# Designing an antibody Fv against ubiquitin-related modifier 1

The target is the ubiquitin-related modifier 1 homolog from Dictyostelium discoideum.

Target sequence: MKVKIELSGGLELLFDKKKVHEIEFSDKNEIPLKDLILYMRDNLLKERSELFVVDDTVRPGILVLINDADWELFGGISYNVEDKDTIIFISTLHGG

Starting Fv, with each chain numbered sequentially: VH: EVQLVQSGAEVKKPGSSVKVSCKASGGTFSNYEVSWVRQAPGQGLEWMGGILLIGGKPNYAQKFQGRVTITADESTSTAYMELSSLRSEDTAVYYCARGPVRPSANVDYSWSWGQGTLVTVSS VL: NFMLTQPHSVSESPGKTVTISCTRSSGAFFSASYYWYQQRPGSAPTTVIYRGDDRSSGVPDRFSGSIDSSSNSASLTISGLKTEDEADYYCQSLDVLTLTRVFGGGTKLTVL

The predicted pose of the binder on its target:
């Protein structure tokens, strides 16, 4: 399966300034979004992991879209990522 | 093939309301978004609002907040747009458009457009 | 909120290539959230490009979409121009903070 990841709001800086990542999982038809996030942490992230992942999910203040929709409409971290999905991560870096 | 059929043209007086319907066929209704887009004579496309059918939750452009109401009836595969407090500048063709939310449920991820509904607001 | 700015009109000769720009006033484009539509006079719009660079069914491969993050813009490129390509073209994108959609002002393409 093929998945596209898009990063914004400064998150791309944690990934060597690369905003778009295209990943192929040749042995799978779907993966849990949790597993995609951990794959990103372990294989794509270049800097401090705590700025992206906390407790096996995204750090508070990161918005997640599945295609054009808020991930919460599809079960959030429990969503099963499918072929040709685009997952968008946006840091909203807030004080407080 | 998906086809969006809208209700017929209307002539309205200022201060009144209009409700336009958009009936869809084909596919699972909950995997779609329906948008309402208008086009005044000689002008461009203007997004008014939309509804994600999975949650039944509408979003509106700030310009239309408080005047537009978008609803959907899943059992009839029909979406509705109601615009209140009509003025002459609301004269336009009103389009509905439907787009899939997830690519794996569809071969073509394109938005489908209705034929348009002319609403004329005049005294 | 943001605005999408397109040139008002572009023109080019048959067989040539034209590029229509779509510049976002703030933030960056996400390829999954932007679309291009073609509208001929008297007709409803039709989708040409979805999700940044995917062509709608039946759209010739001479149509292509792209995103340029350095200039905060998206582009529609039409090569091998034909007179039938003469139409209005609109870009559209999602405001990811409000989950609302924004259209560009549209571009009239003339093929001379």
């Amino acid at each position: 399966m093929k998945v596209k990841i898009e990063l914004s709001g400064g998150l791309e800086l944690l990934f060597d300034k690369k905003k778009v990542h295209e990943i192929e999982f040749s042995d799978k038809n779907e993966i849990p979004l949790k597993d995609l996030i951990l794959y990103m942490r372990d294989n794509l992230l270049k800097e401090r992991s705590e700025l992206f992942v906390v407790d096996d999910t995204v750090r508070p203040g990161i918005l997640v879209l599945i295609n054009d929709a808020d991930w919460e409409l599809f079960g959030g971290i429990s969503y099963n990522v499918e072929d040709k999905d685009t997952i968008i991560f946006i840091s909203t870096l807030h004080g407080g | 093939e998906v086809q969006l059929v809208q209700s017929g043209a209307e002539v309205k007086k200022p201060g009144s309301s209009v409700k336009v319907s958009c009936k869809a066929s084909g596919g699972t209704f909950s995997n779609y978004e329906v948008s309402w887009v208008r086009q005044a004579p000689g002008q461009g496309l203007e997004w008014m609002g939309g509804i994600l059918l999975i949650g039944g939750k509408p979003n509106y452009a700030q310009k239309f907040q408080g005047r537009v109401t978008i609803t959907a009836d899943e059992s009839t595969s029909t979406a509705y747009m109601e615009l209140s407090s009509l003025r002459s500048e609301d004269t336009a063709v009103y389009y509905c458009a439907r787009g899939p939310v997830r690519p794996s449920a569809n071969v073509d991820y394109s938005w489908s457009w209705g034929q348009g509904t002319l609403v004329t607001v005049s005294s | 909120n943001f605005m999408l700015t397109q040139p008002h009109s572009v023109s080019e000769s048959p067989g040539k290539t034209v590029t229509i720009s779509c510049t976002r006033s703030s933030g960056a484009f996400f390829s999954a959230s932007y679309y291009w539509y073609q509208q001929r006079p008297g007709s409803a719009p039709t989708t040409v490009i979805y999700r940044g660079d995917d062509r709608s069914s039946g759209v010739p491969d001479r149509f292509s979409g792209s995103i340029d993050s350095s200039s905060n813009s998206a582009s529609l490129t039409i090569s091998g121009l034909k007179t039938e390509d003469e139409a209005d073209y609109y870009c559209q994108s999602l405001d990811v903070l409000t989950l609302t959609r924004v259209f560009g002002g549209g571009t009239k393409l003339t093929v001379l």

All structures and binding outcomes here are computed, not measured.

## The heavy loops and the Asn67 region of the target

Heavy G99R/light A28E makes predicted binding stronger than that of the starting design. In CDR-H3, heavy Gly99 has no steady contact, whereas arginine reaches the backbone of target Asn67 with a hydrogen bond. In CDR-L1, light Ala28 only grazes target Ser8, while glutamate hydrogen-bonds to it and to the backbone of target Gly9, despite the like charge of target Glu12 nearby. Either longer side chain could explain the gain, and both carry forward in the running best.

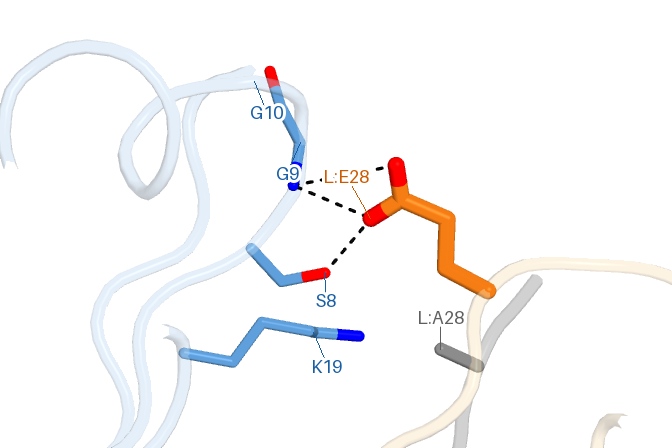
Light A28E beside target Ser8, Gly9, Gly10 and Lys19, with the old side chain gray, the new one orange and target residues blue. The close-ups each come from a single predicted structure, whose polar contacts are dashed; some don't hold up in repeat predictions, and the text doesn't count them.

The heavy R102L/Y109S candidate's predicted affinity decreases. Leucine at heavy 102 still lies against target Phe74 but cannot form arginine's salt bridge to target Glu82. Serine at heavy 109, also in CDR-H3, loses tyrosine's packing and hydrogen bond at target Asn67. The pose shifts, and heavy Arg99 and Val101 lose their bonds to that asparagine too.

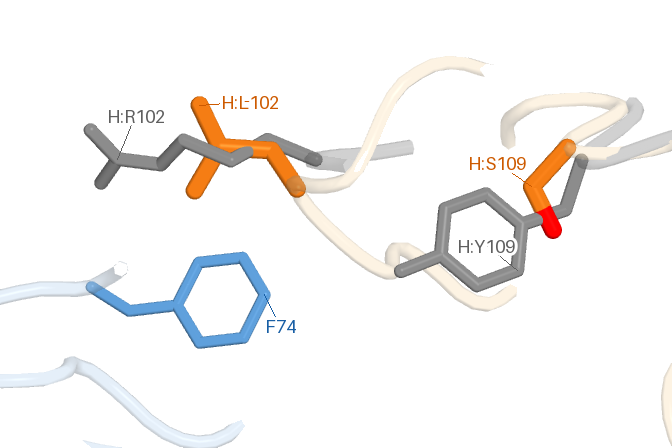
Heavy R102L/Y109S with target Phe74, the old binder laid onto the new pose.

In the heavy N31D/Y109F candidate, the modelled interaction is strengthened, and both changes are kept. Heavy 31, in CDR-H1, has no steady contact either way. Heavy Phe109 gives up tyrosine's hydrogen bond but still rests on target Asn67, suggesting that the ring matters more than the hydroxyl. Elsewhere, heavy Ser104 gains hydrogen bonds to target Glu82, while the light chain loses salt bridges to target Lys4 and Asp68, so the contacts give no clean explanation.

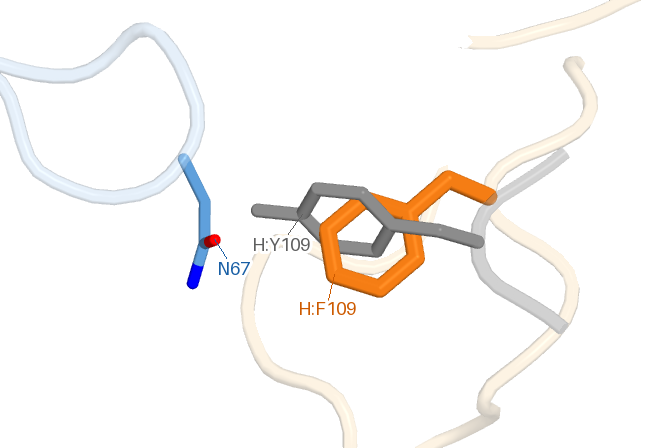
Heavy Y109F beside target Asn67.

## CDR-L2 and its surroundings

The binder with light E28W/R51E is predicted to underperform the running best by a wide margin. Tryptophan at light 28 gives up glutamate's hydrogen bond to target Ser8 and its salt bridge to target Lys19. Reversing the charge at light 51, in CDR-L2, removes hydrogen bonds to target Asn67 and the Lys84 backbone. The Fv docks differently, with light Trp28 on target Glu47 and light Glu51 paired with target Lys19, so the damage is hard to assign.

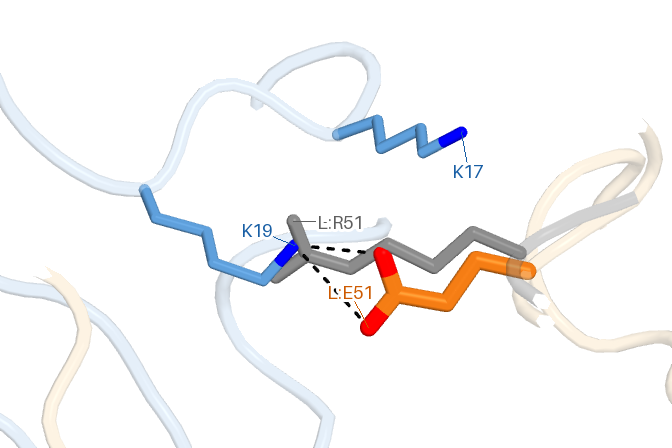
Light R51E with target Lys17 and Lys19, the old binder laid onto the new pose.

Next is heavy V107L/light R51T, whose computed binding is on par with that of the running best. Heavy 107, in CDR-H3, only brushes target Lys84 as either residue. The short threonine at light 51 loses arginine's bonds to target Asn67 and Lys84. Those bonds therefore look dispensable, or are offset by new contacts elsewhere, and their loss alone probably doesn't explain the previous result. Neither change is kept.

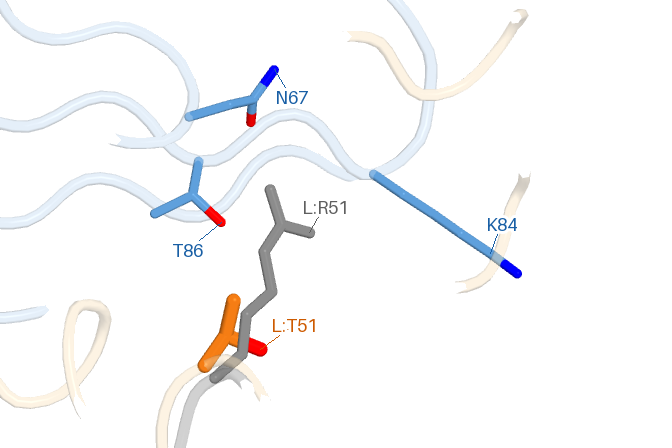
Light R51T near target Asn67, Lys84 and Thr86.

## CDR-L1 on the strands, CDR-H2 on the helix

Given light A32S, the candidate is expected to surpass the running best. Light Ala32 sits against target Thr86 and bonds through its backbone to Glu6, on a target strand. Serine keeps that bond and trades the packing for another hydrogen bond to the same glutamate. This change comes alone, so it earns the credit, probably because a small hydroxyl donor suits the carboxylate. It carries forward.

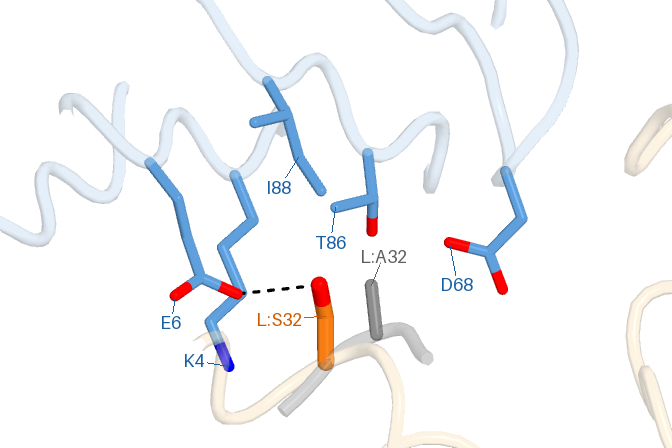
Light A32S among target Lys4, Glu6, Asp68, Thr86 and Ile88.

Heavy G55F/light F30T makes predicted binding much weaker. Heavy Phe55, in CDR-H2, adds packing against target Glu72 and Leu73, where glycine hardly makes contact. Light Phe30, however, covers target Ser8, Ile88 and Ile90, and threonine reaches only target Glu6 and Ile88. Uncovering part of that hydrophobic patch is a likely cost, although replacing a flexible glycine could also hurt.

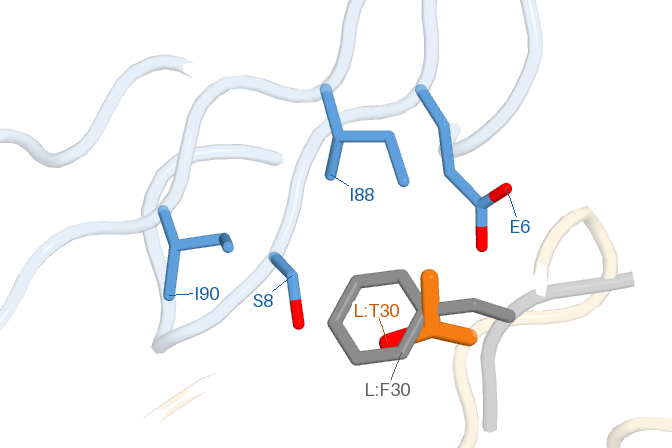
Light F30T with target Glu6, Ser8, Ile88 and Ile90.

The heavy L52W/light S32N candidate's computed affinity is maintained. In CDR-H2, tryptophan meets target Ala69 and Leu73 just as leucine does, so its bulk finds no new partner. Light Asn32 loses the backbone bond to target Glu6 but keeps a side-chain bond and touches target Thr86, consistent with a donor being useful here. The running best stays.

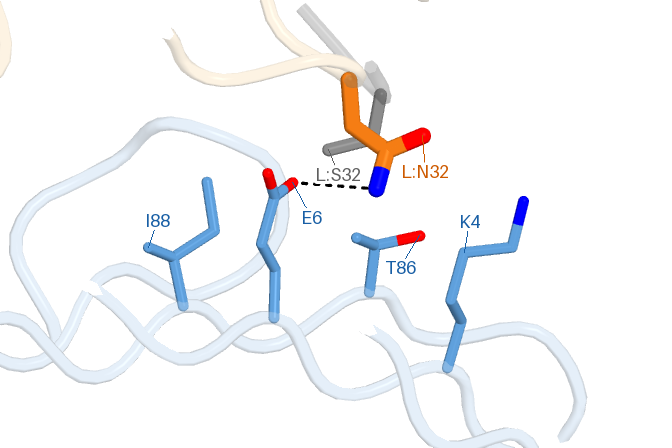
Light S32N near target Lys4, Glu6, Thr86 and Ile88.

## CDR-H3 and the target's acidic residues

In the heavy V101F/light Y35H candidate, the predicted interaction is weakened. Heavy Phe101 still contacts target Phe74, but valine's backbone hydrogen bond to target Asn67 is gone, and heavy Pro103 leaves target Asp83 and Lys84. Light 35, in CDR-L1, only skims target Asp68 before and after. The larger ring may displace CDR-H3, though the two changes aren't separated.

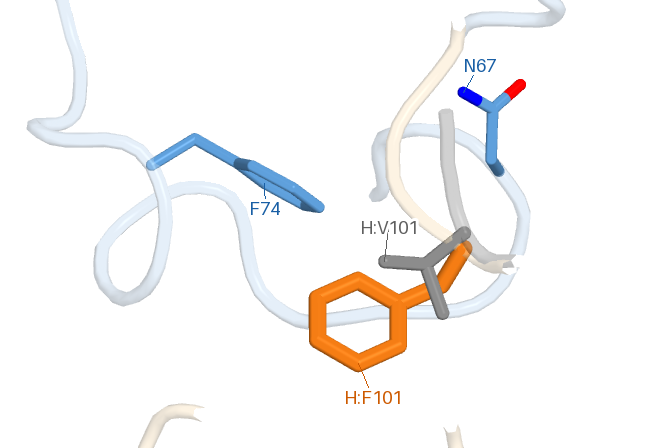
Heavy V101F beside target Asn67 and Phe74.

The binder with heavy R99K/P103R is predicted to match the running best. Heavy Lys99 keeps the bond to the target's Asn67 backbone and adds a salt bridge to target Asp68. Heavy Arg103 pairs with target Asp83 but covers less of the target's Glu82 to Asp85 stretch than proline does, and heavy Ser104 loses its bonds to target Glu82. The new charge pairs seem only to offset the losses, and neither change is adopted.

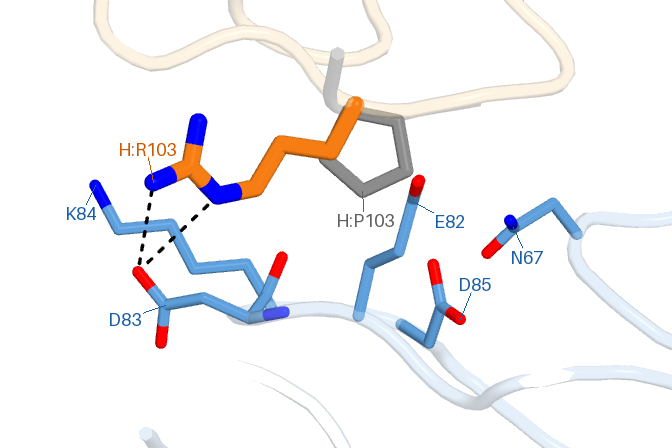
Heavy P103R with target Asn67 and Glu82 through Asp85.

For light S31K/L94F, modelled binding is far weaker than that of the running best. Light Ser31 holds target Glu6 through both backbone and side chain. Lysine keeps only the backbone bond and brings a positive charge close to target Lys4. Light 94, in CDR-L3, lies against target Asp68 as either residue. The lost bond and the repulsion are plausible causes, but the bulkier light Phe94 may contribute.

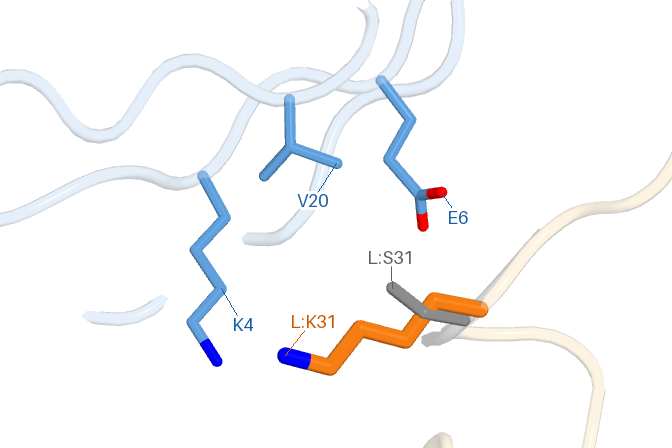
Light S31K near target Lys4, Glu6 and Val20.

Given heavy V101T, the candidate is expected to equal the running best. Threonine has nearly valine's shape and keeps both the backbone bond to target Asn67 and the contact with target Phe74. Taken with the phenylalanine result, this suggests that size matters more than polarity here. Valine stays.

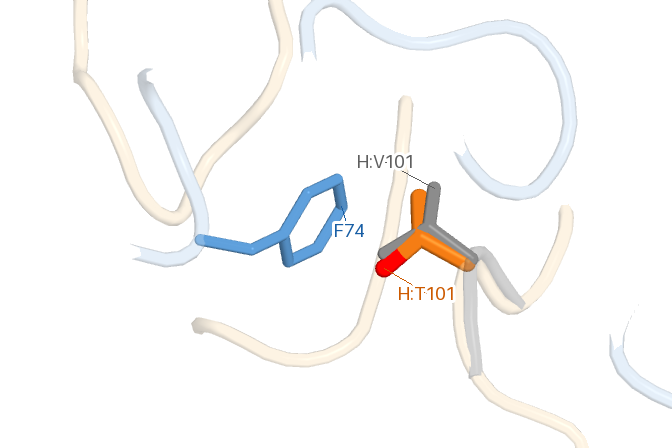
Heavy V101T beside target Phe74.

## The light loops across the target's sheet

Light S31Y/L99H makes predicted binding slightly weaker. Light Tyr31 also loses serine's side-chain bond to target Glu6, but it is uncharged and leans on target Val20, which may soften the cost. In CDR-L3, light His99 exchanges leucine's hydrophobic contact with target Leu65 for a hydrogen bond to the target's Asp68 backbone. Either trade could account for the small decline.

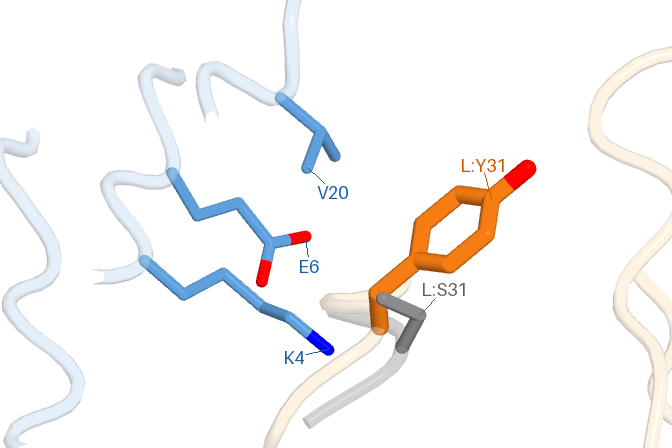
Light S31Y with target Lys4, Glu6 and Val20.

The light S33L/V96A candidate's predicted affinity increases slightly. In CDR-L1, light Ser33 scarcely meets target Asp68, whereas leucine settles onto target Ile88. In CDR-L3, light Ala96 gives up most of valine's contact with target Leu65 and Ile90. The new hydrophobic packing, along with added hydrogen bonds from light Phe29 and Tyr35, may just outweigh that loss. Both changes carry forward.

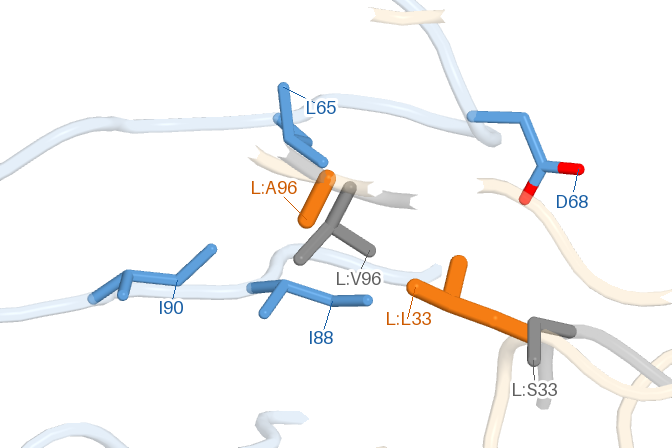
Light S33L/V96A among target Leu65, Asp68, Ile88 and Ile90.

In the heavy F109Y/light E28K candidate, the computed interaction is weakened. Heavy Tyr109 stays on target Asn67 and adds hydrogen bonds to target Asp85 and the Lys84 backbone. Light Lys28 loses glutamate's bonds to target Ser8 and Gly9 and its salt bridge to target Lys19, without pairing with target Glu12. The contacts point toward the lysine as the cost, though it isn't tested alone.

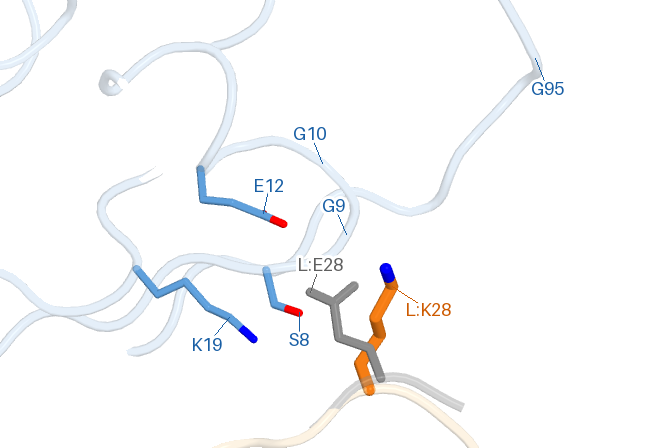
Light E28K near target Ser8, Gly9, Glu12 and Lys19.

## The whole interface

The overall best carries heavy N31D/G99R/Y109F and light A28E/A32S/S33L/V96A. It is predicted to bind far better than the starting design, and its interface is modelled with confidence.

Final Fv: VH: EVQLVQSGAEVKKPGSSVKVSCKASGGTFSDYEVSWVRQAPGQGLEWMGGILLIGGKPNYAQKFQGRVTITADESTSTAYMELSSLRSEDTAVYYCARRPVRPSANVDFSWSWGQGTLVTVSS VL: NFMLTQPHSVSESPGKTVTISCTRSSGEFFSSLYYWYQQRPGSAPTTVIYRGDDRSSGVPDRFSGSIDSSSNSASLTISGLKTEDEADYYCQSLDALTLTRVFGGGTKLTVL

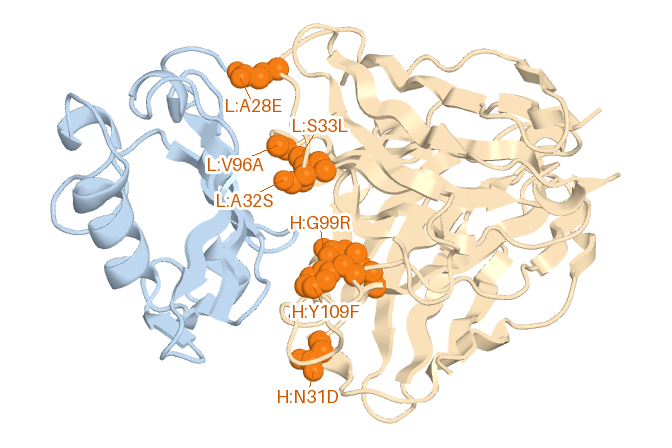
The final complex, with the target pale blue, the binder pale orange and side chains that differ from the start as orange spheres.

On the target's strands, the predictions favor hydrophobic cover bordered by hydrogen bonds. That means an aromatic ring at light 30 over target Ile88 and Ile90, perhaps helped by leucine at light 33, and small neutral donors at light 31 and 32 for target Glu6. Glutamate at light 28 suits target Ser8, Gly9 and Lys19. Only light Ser32's benefit is shown in isolation.

In CDR-H3, they favor a long positive side chain at heavy 99, a compact branched one at heavy 101 and a ring at heavy 109, all around target Asn67. Heavy Arg102, Pro103 and Ser104 hold the target's Glu82 to Asp85 stretch, while a hydrophobic residue at heavy 52 in CDR-H2 covers target Leu73.

With the caution that these come from paired changes, the predictions argue against shrinking light 30 or heavy 109, enlarging heavy 101 or light 31, and removing the charge at heavy 102. They also disfavor lysine near target Lys4 or Lys19, tryptophan at light 28 and an acid at light 51.